Biochemist: One lysine on the target has an antibody tyrosine, tryptophan, aspartate and leucine gathered around it. It belongs to a Cro/C1-type helix-turn-helix DNA-binding protein from Flavobacterium, and the binder is an antibody Fv.

The target sequence, possibly one domain of the protein, is: MLVNKYVCNFIAKKWIINRLDSNGKVVTMRQYAKDCNLATSTITKILTPDGYNIPLTTINNICQKEKTPLSQFFTAFEKEYGISIIDEFLKKKK

The starting Fv is: VH: EVQLVQSGAEVKKPGESLRISCKGSGYPFLYYWISWVRQMPGKGLEWMGRIDPRFGIINYSPSFQGHVTLSADKSISTAYLQWSSLKASDTAIYYCARGSLREGSPLDSWGQGTLVTVSS VL: DIQMTQSPSSLSASVGDRVTITCRASQSDNLSPNWYQQKPGKAPKLLIYATNNLQSGVPSRFSGRLSGTDFTLTISSLQPEDFATYYCQQLYNGRSTFGQGTKVEIK

Predicted structure:
């Protein structure tokens, strides 16, 4: 659950929010979903505040569109979020 | 056009609670991290933590974990820094800053700072 | 966590001088440092992000470099308005760390 939320947040910030095309126009969620061979509802779920249980195949489709190997994606993800997941787990227990 | 406007200076006594605010405008507030940075008188910058107001994700510096609480109110594009019990050592200027969407979330826009003075 | 050790703590230089400020990270992997300028009584301002990229509106006399664990900020020809304190910063595993700062004074 928590990993899914963080991965969705990372994808949203890295590739979806404020995405511009080559003409400087905002890429719609519908267009981005098409570009990734995904349903528009999938992009909507990534943008939901809690994220969702994002399938690895969905992550792979997005990474293929963005020409990013999965290993590179998860390396960047861990750099951005790794300790925050551990800290949340360790500190939330009261 | 991107602006972060912080609440005004505070004069407090030890043991009192305090919440200071940072209101963002001119950009889609929910999509960017807000960091808080302390600067004690005559000292350097200390990163305290950050919050993602859309996803509710919070990262604290180990030095500040348990001493402050970060929160946000999405409906008014405002982030908060809060103490339940202030100490004299909390006397400082506190900045909020927006984390860019670029790698490493560089702090590309800063509030004007809020002076908090805690004295007997 | 990553520690950032910045040197020197202060320096004095003349207008036109080349100034170099160094920041050393305790770890060498996945570093992408940022640099900030702070003038007295003002909020910090982003100068350089991701090692060597100039923020919009920053003069080209500022440059950044990374070699191993050493980040350097260079001002090629110091101007009167460059009188400030400079901070390096690195995000690592969701947490940021600032260097302790370098005060640049003009003689």
């Amino acid at each position: 659950m928590l990993v899914n939320k963080y991965v969705c947040n990372f994808i949203a910030k890295k590739w979806i929010i404020n995405r511009l095309d080559s003409n400087g126009k905002v890429v719609t969620m519908r267009q981005y979903a098409k570009d990734c061979n995904l349903a528009t509802s999938t992009i909507t779920k990534i943008l939901t505040p809690d994220g969702y249980n994002i399938p690895l195949t969905t992550i792979n489709n997005i990474c293929q569109k963005e020409k990013t190997p999965l290993s590179q994606f998860f390396t960047a993800f861990e750099k951005e979020y790794g300790i925050s997941i551990i800290d949340e787990f360790l500190k939330k227990k009261k | 056009e991107v602006q972060l406007v912080q609440s005004g200076a505070e004069v407090k006594k030890p043991g009192e609670s305090l919440r200071i605010s940072c209101k963002g405008s001119g950009y889609p507030f929910l999509y960017y991290w807000i960091s808080w940075v302390r600067q004690m008188p005559g000292k350097g910058l200390e990163w305290m933590g950050r919050i993602d107001p859309r996803f509710g994700i919070i990262n604290y510096s180990p030095s500040f974990q348990g001493h402050v609480t970060l929160s946000a109110d999405k409906s008014i594009s405002t982030a908060y820094l809060q103490w339940s019990s202030l100490k004299a050592s909390d006397t400082a200027i506190y900045y909020c800053a927006r984390g860019s969407l670029r790698e490493g979330s560089p702090l590309d826009s800063w509030g004007q700072g809020t002076l908090v003075t805690v004295s007997s | 966590d990553i520690q950032m050790t910045q040197s020197p703590s202060s320096l004095s230089a003349s207008v036109g001088d080349r100034v170099t400020i160094t920041c050393r990270a305790s770890q060498s992997d996945n570093l992408s440092p940022n640099w900030y300028q702070q003038k007295p009584g003002k909020a910090p301002k982003l100068l350089i992000y991701a090692t060597n990229n100039l923020q919009s509106g920053v003069p080209s006399r500022f440059s950044g470099r990374l070699s191993g664990t050493d980040f350097t900020l260079t001002i090629s020809s110091l101007q009167p308005e460059d009188f400030a304190t400079y901070y390096c910063q690195q995000l690592y595993n969701g947490r940021s760390t600032f260097g302790q700062g370098t005060k640049v004074e003009i003689k």

How do the two meet?

Structural biologist: All the structures and binding effects here are computed rather than measured. That lysine is Lys13. Heavy-chain loops cover it and its surroundings, while both chains reach a second patch around Lys79 and Glu80. Antibody residues carry H: or L:, target residues have no prefix, and numbering runs sequentially along each chain. Each round mutates the template, meaning the best design so far.

Biochemist: What does leucine in place of H:Glu103 do?

Structural biologist: It is expected to hurt. This CDR-H3 glutamate forms a salt bridge with Lys79, which leucine cannot do. The mutant has no reliable placement on the target, so the lost charge pair is only the likely cause.

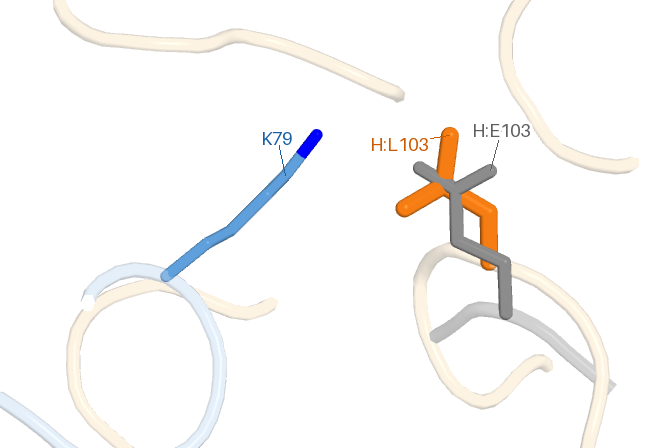
Leucine in place of H:Glu103 near Lys79, with the old side chain gray, the new one orange and target residues blue. These views use one predicted model apiece and draw its polar contacts as dashes; the text goes by what most predictions agree on, which may be fewer bonds.

Biochemist: And alanine in place of H:Arg50?

Structural biologist: Predicted affinity decreases sharply. From CDR-H2, the arginine makes a salt bridge with Glu80 and a hydrogen bond to its backbone. How the mutant would sit is uncertain, but a methyl group has neither the reach nor the charge to replace those contacts.

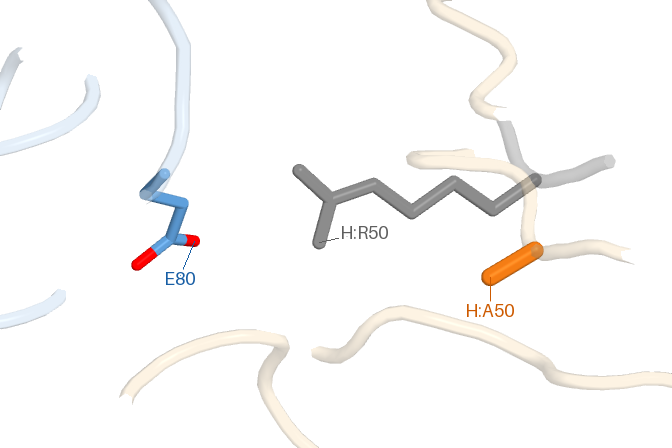
Alanine in place of H:Arg50, shown with Glu80.

Biochemist: How about lysine in place of H:Phe55?

Structural biologist: That design is predicted to bind far more weakly. The CDR-H2 phenylalanine rests against Lys5, Cys8, Asn9 and Pro49, with a backbone hydrogen bond to Lys5. No dependable arrangement emerges for the mutant. Plausibly, this spot suits a nonpolar group and resists another positive charge beside Lys5.

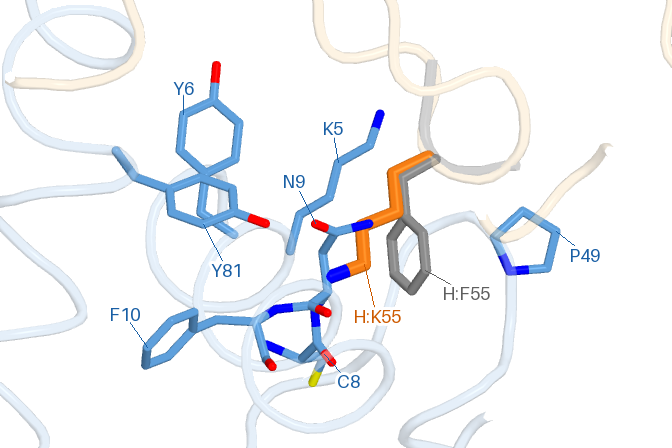
Lysine in place of H:Phe55, laid onto the earlier design's pose near Lys5, Cys8, Asn9 and Pro49.

Biochemist: In the same loop, what about threonine in place of H:Ile57?

Structural biologist: The modelled interaction gets weaker. Isoleucine lies against Tyr6 and Asn9. Threonine keeps the branched shape but is shorter and more polar, so it probably covers that surface less well, though its own contacts cannot be assigned with confidence.

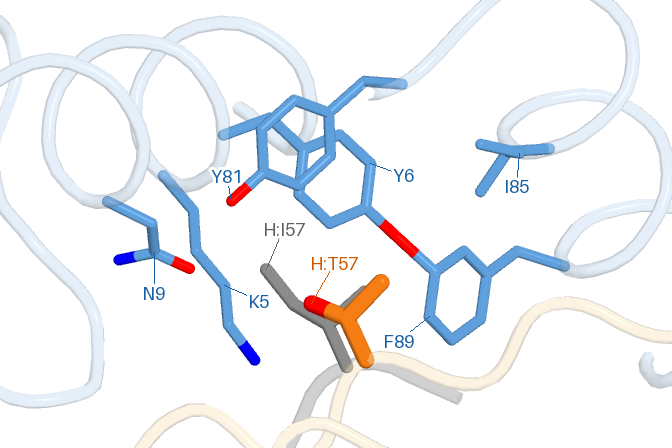
Threonine in place of H:Ile57, with target residues including Tyr6, Asn9 and Tyr81.

Biochemist: On the light chain, what comes of asparagine in place of L:Tyr92?

Structural biologist: Predicted affinity increases, and this design becomes the template. The CDR-L3 tyrosine only grazes Lys79, and so does the asparagine. The contacts therefore don't explain the gain.

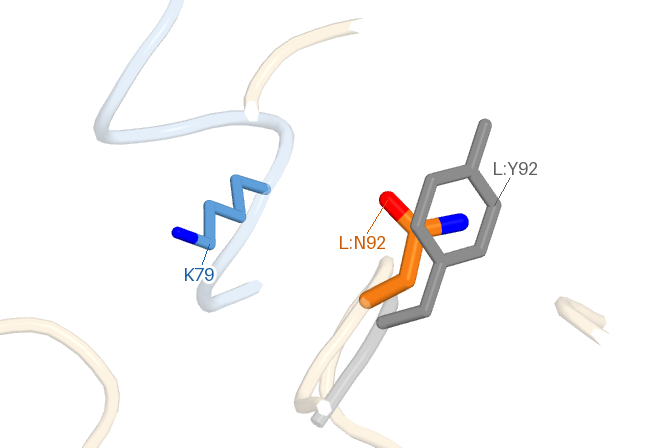
Asparagine in place of L:Tyr92, shown with Lys79.

Biochemist: What happens with lysine in place of H:Tyr32?

Structural biologist: It is predicted to bind more weakly than the new template. The CDR-H1 tyrosine hydrogen-bonds to Asn18, whereas lysine finds no lasting partner, and H:Leu101 also loses its contact with Ile17. The rigid ring may position a bonding group in a way that a flexible chain cannot.

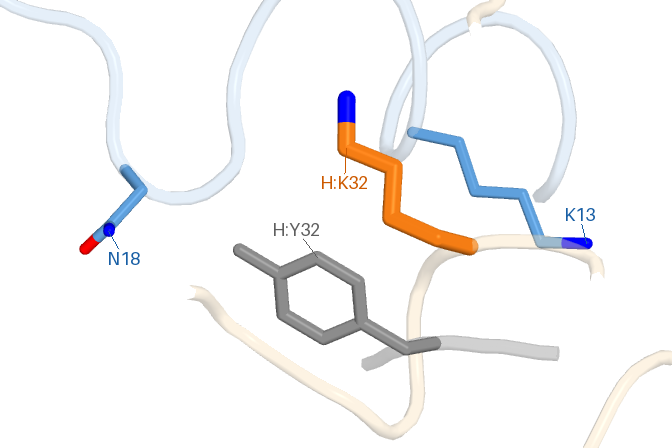
Lysine in place of H:Tyr32, beside Lys13 and Asn18.

Biochemist: And glutamate in place of H:Asn59?

Structural biologist: This mutation is expected to hurt. Both residues hydrogen-bond to Ser84 from CDR-H2, so that contact doesn't account for the difference. One possibility is that a charged group pays more for giving up water at the interface than a neutral amide does.

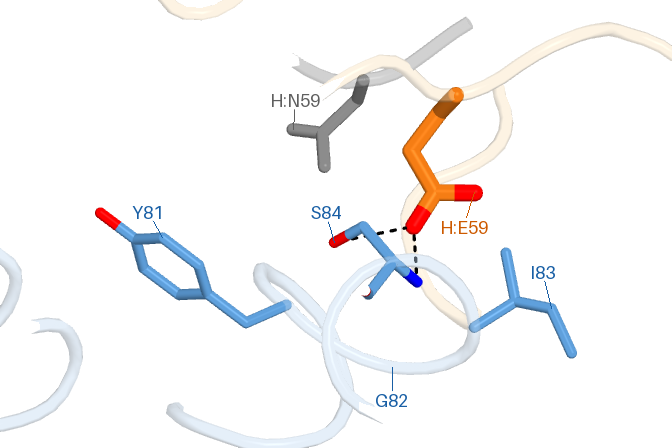
Glutamate in place of H:Asn59, alongside Tyr81, Gly82, Ile83 and Ser84.

Biochemist: How does glutamine in place of L:Leu91 fare?

Structural biologist: The modelled interaction gets much weaker. This CDR-L3 leucine makes only glancing contact with Lys79 and Glu80, yet the mutant cannot be placed reliably. So little contact hardly explains so large a loss. Perhaps the nonpolar side chain supports the shape of the loop.

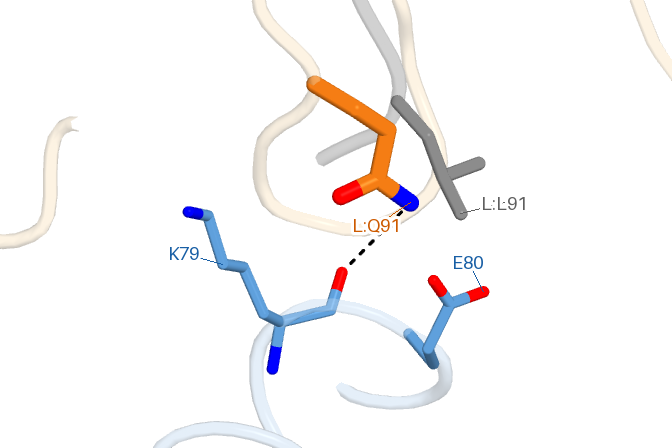
Glutamine in place of L:Leu91, near Lys79 and Glu80.

Biochemist: What about tyrosine in place of L:Leu31?

Structural biologist: Predicted affinity decreases. The CDR-L1 leucine brushes Lys79, while tyrosine makes no consistent target contact. Its neighbour L:Asn30 also loses a backbone hydrogen bond to Lys79, which suggests that the larger ring disturbs the loop.

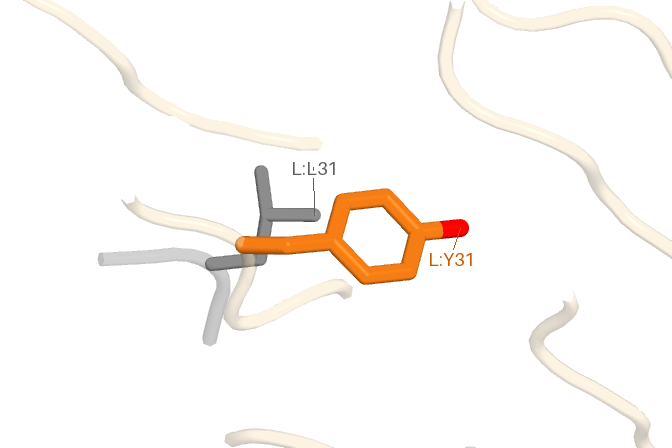
Tyrosine in place of L:Leu31, with no target residue close enough to be drawn.

Biochemist: And next door, tyrosine in place of L:Asn30?

Structural biologist: That design is predicted to bind more weakly. The backbone hydrogen bond to Lys79 survives, the ring settles against Thr75 and Lys79, and H:Ile57 gains contact with Tyr81. However, L:Asn93 no longer lies against Ile83. That loss may outweigh the gains, though the contacts alone don't settle it.

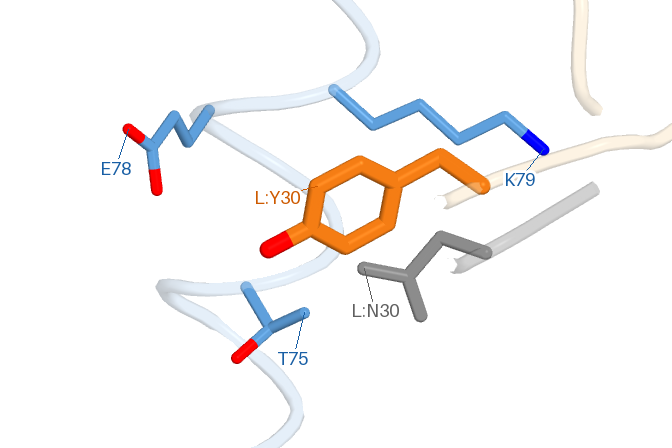
Tyrosine in place of L:Asn30, beside Thr75, Glu78 and Lys79.

Biochemist: What does the round with serine in place of L:Leu91 show?

Structural biologist: A large decrease in predicted affinity. Serine just reaches Lys79 and no longer touches Glu80. Elsewhere, L:Asn93 and L:Arg95 lose their packing against Ile83, and H:Phe55 loses its backbone hydrogen bond to Lys5. Taking serine and glutamine together, I infer that leucine's nonpolar bulk helps hold other residues in position.

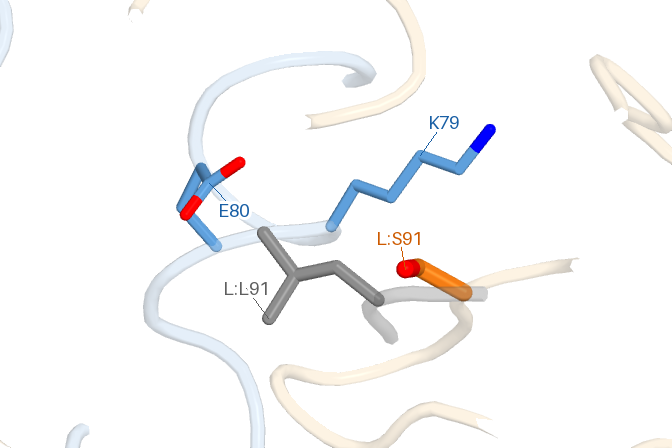
Serine in place of L:Leu91, near Lys79 and Glu80.

Biochemist: How about asparagine in place of H:Asp52?

Structural biologist: It is expected to hurt a great deal. The CDR-H2 aspartate forms a salt bridge with Lys13 and a hydrogen bond with Asn9. The mutant's position on the target is unresolved, but asparagine has nearly the same shape, which points to the missing negative charge.

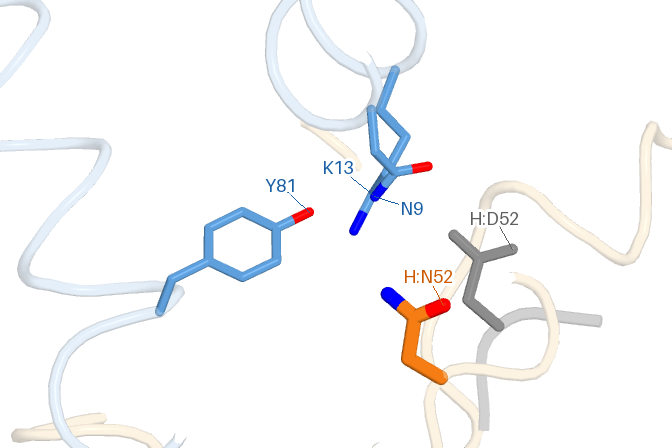
Asparagine in place of H:Asp52, among Asn9, Lys13 and Tyr81.

Biochemist: What follows from isoleucine in place of H:Phe55?

Structural biologist: This design is predicted to bind more tightly and becomes the template. Isoleucine still meets Lys5, Asn9 and Pro49, although the Cys8 contact and the backbone hydrogen bond to Lys5 drop out. Meanwhile H:Arg54 gains a hydrogen bond to Asn9 and contact with Pro49, and H:Ile57 reaches Tyr81. A smaller side chain that stays nonpolar may let its neighbours fit better.

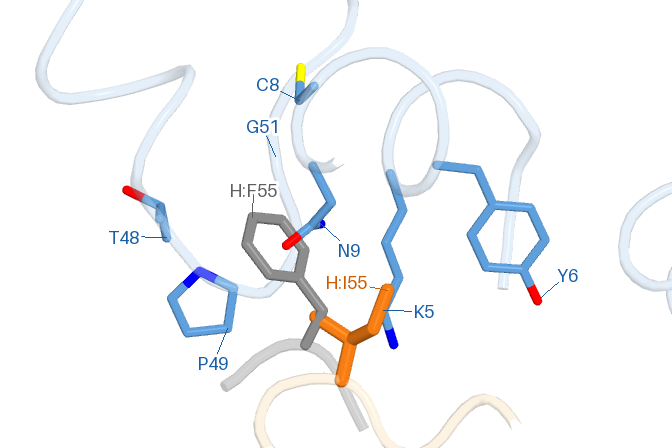
Isoleucine in place of H:Phe55, with target residues including Lys5, Cys8, Asn9 and Pro49.

Biochemist: And valine in place of H:Asp52?

Structural biologist: The modelled interaction gets far weaker. Valine cannot reproduce the template's salt bridge with Lys13, and no trustworthy model of the mutant complex emerges. With both a polar and a nonpolar neutral replacement faring badly, the charge looks like the important feature.

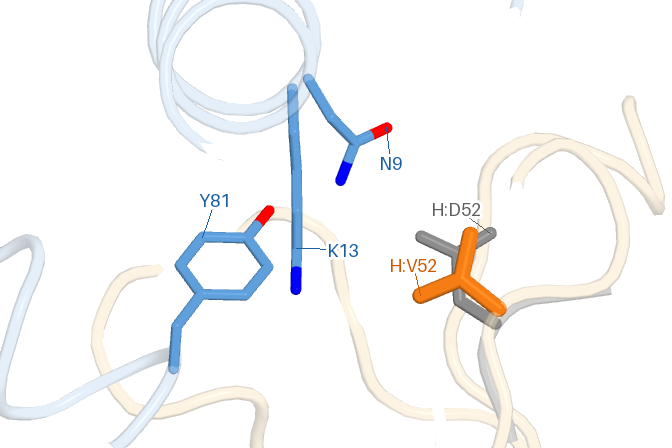
Valine in place of H:Asp52, among Asn9, Lys13 and Tyr81.

Biochemist: What does leucine in place of H:Ile55 do?

Structural biologist: Predicted affinity decreases. Leucine touches Lys5, Asn9 and Pro49 just as isoleucine does, but H:Tyr31 loses its backbone hydrogen bond to Lys13. The two side chains differ in where they branch, so shape seems to matter here as well as nonpolar character.

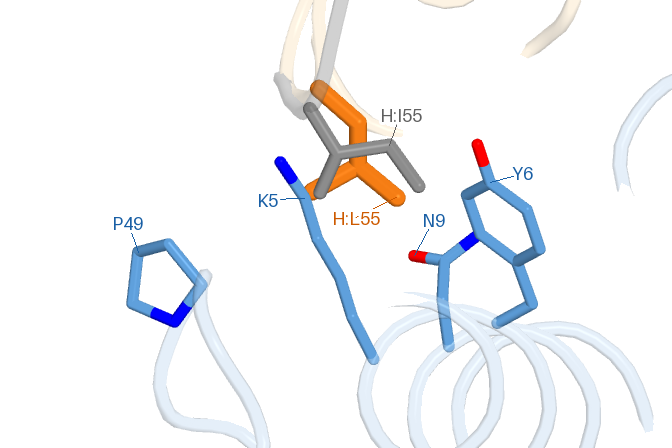
Leucine in place of H:Ile55, beside Lys5, Tyr6, Asn9 and Pro49.

Biochemist: How does tryptophan in place of H:Tyr31 fare?

Structural biologist: It is expected to help, and it is carried into the template. The CDR-H1 tyrosine lies against Ile17 and makes that backbone hydrogen bond to Lys13. Tryptophan spreads across Ala12, Lys13, Ile17 and Leu47. Its broader ring probably buries enough nonpolar surface to outweigh losing both the hydrogen bond and the contact between H:Arg54 and Pro49.

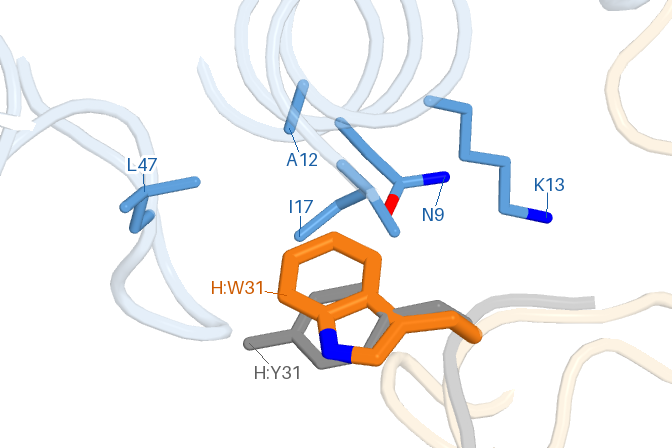
Tryptophan in place of H:Tyr31, shown with Asn9, Ala12, Lys13, Ile17 and Leu47.

Biochemist: What about leucine in place of L:Asp29?

Structural biologist: That design is predicted to bind much more weakly. Neither residue keeps a stable contact with the target from this CDR-L1 position, but the antibody shifts. H:Trp31 leaves Ala12 and Ile17, and H:Tyr32 loses its hydrogen bond to Asn18. New packing of H:Trp33 and H:Asp52 against Lys13, and of H:Ile57 against Asn9, apparently fails to compensate. The aspartate may stabilize a loop shape that sets the antibody's approach.

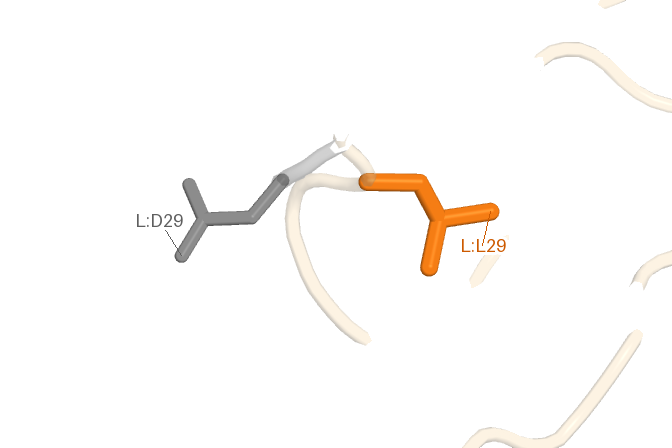
Leucine in place of L:Asp29, with the old binder laid onto the new pose and no target residue close enough to be drawn.

Biochemist: And aspartate in place of H:Trp33?

Structural biologist: The modelled interaction gets weaker. This CDR-H1 tryptophan rests against Tyr81. Aspartate trades that for a salt bridge with Lys13, and L:Asn93 gains a hydrogen bond to the backbone of Ile83. But the new negative charge sits close to Glu80, and H:Gly104 loses its backbone hydrogen bond to that residue. Repulsion and lost aromatic packing probably cost more than the new bonds return.

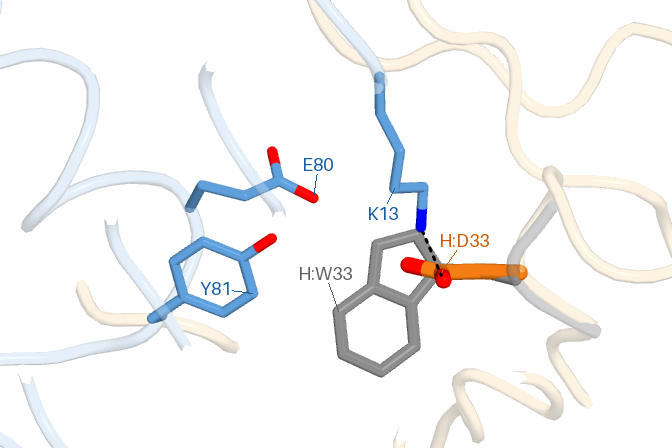
Aspartate in place of H:Trp33, among Lys13, Glu80 and Tyr81.

Biochemist: Which design comes out best overall?

Structural biologist: The one with asparagine in place of L:Tyr92, isoleucine in place of H:Phe55 and tryptophan in place of H:Tyr31. It is predicted to bind far more tightly than the starting Fv, and its interface is modelled with confidence.

Its sequence is: VH: EVQLVQSGAEVKKPGESLRISCKGSGYPFLWYWISWVRQMPGKGLEWMGRIDPRIGIINYSPSFQGHVTLSADKSISTAYLQWSSLKASDTAIYYCARGSLREGSPLDSWGQGTLVTVSS VL: DIQMTQSPSSLSASVGDRVTITCRASQSDNLSPNWYQQKPGKAPKLLIYATNNLQSGVPSRFSGRLSGTDFTLTISSLQPEDFATYYCQQLNNGRSTFGQGTKVEIK

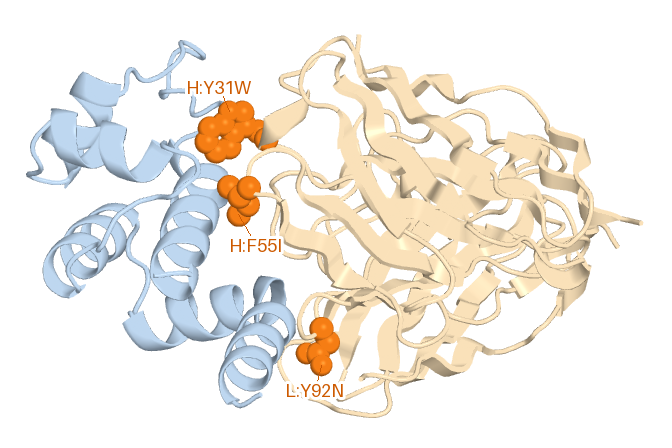
The whole final complex, with the target pale blue, the binder pale orange and the side chains that differ from the start as orange spheres.

Biochemist: So what does this target want from a binder?

Structural biologist: The predictions favor matched charges: H:Asp52 for Lys13, H:Arg50 for Glu80 and H:Glu103 for Lys79. Around these they favor well-fitted nonpolar side chains, with broad H:Trp31 over Ala12, Ile17 and Leu47, H:Trp33 against Tyr81, H:Ile57 against Tyr6 and Tyr81, and H:Ile55, ahead of phenylalanine or leucine, beside Pro49. Neutral hydrogen-bonding partners, H:Tyr32 and H:Asn59, suit Asn18 and Ser84.

The light chain contributes backbone hydrogen bonds around Lys79 through L:Asn30, L:Asn93 and L:Gly94. There the predictions also favor L:Asp29, L:Leu31, L:Leu91 and L:Asn92, whose effects go beyond their limited direct contact.

They disfavor neutralizing the salt bridges, putting a positive charge beside Lys5 or a negative one beside Glu80, making L:Leu91 polar, and fitting tyrosine in place of L:Asn30 or L:Leu31. A new contact is expected to help only when it is worth more than whatever it displaces.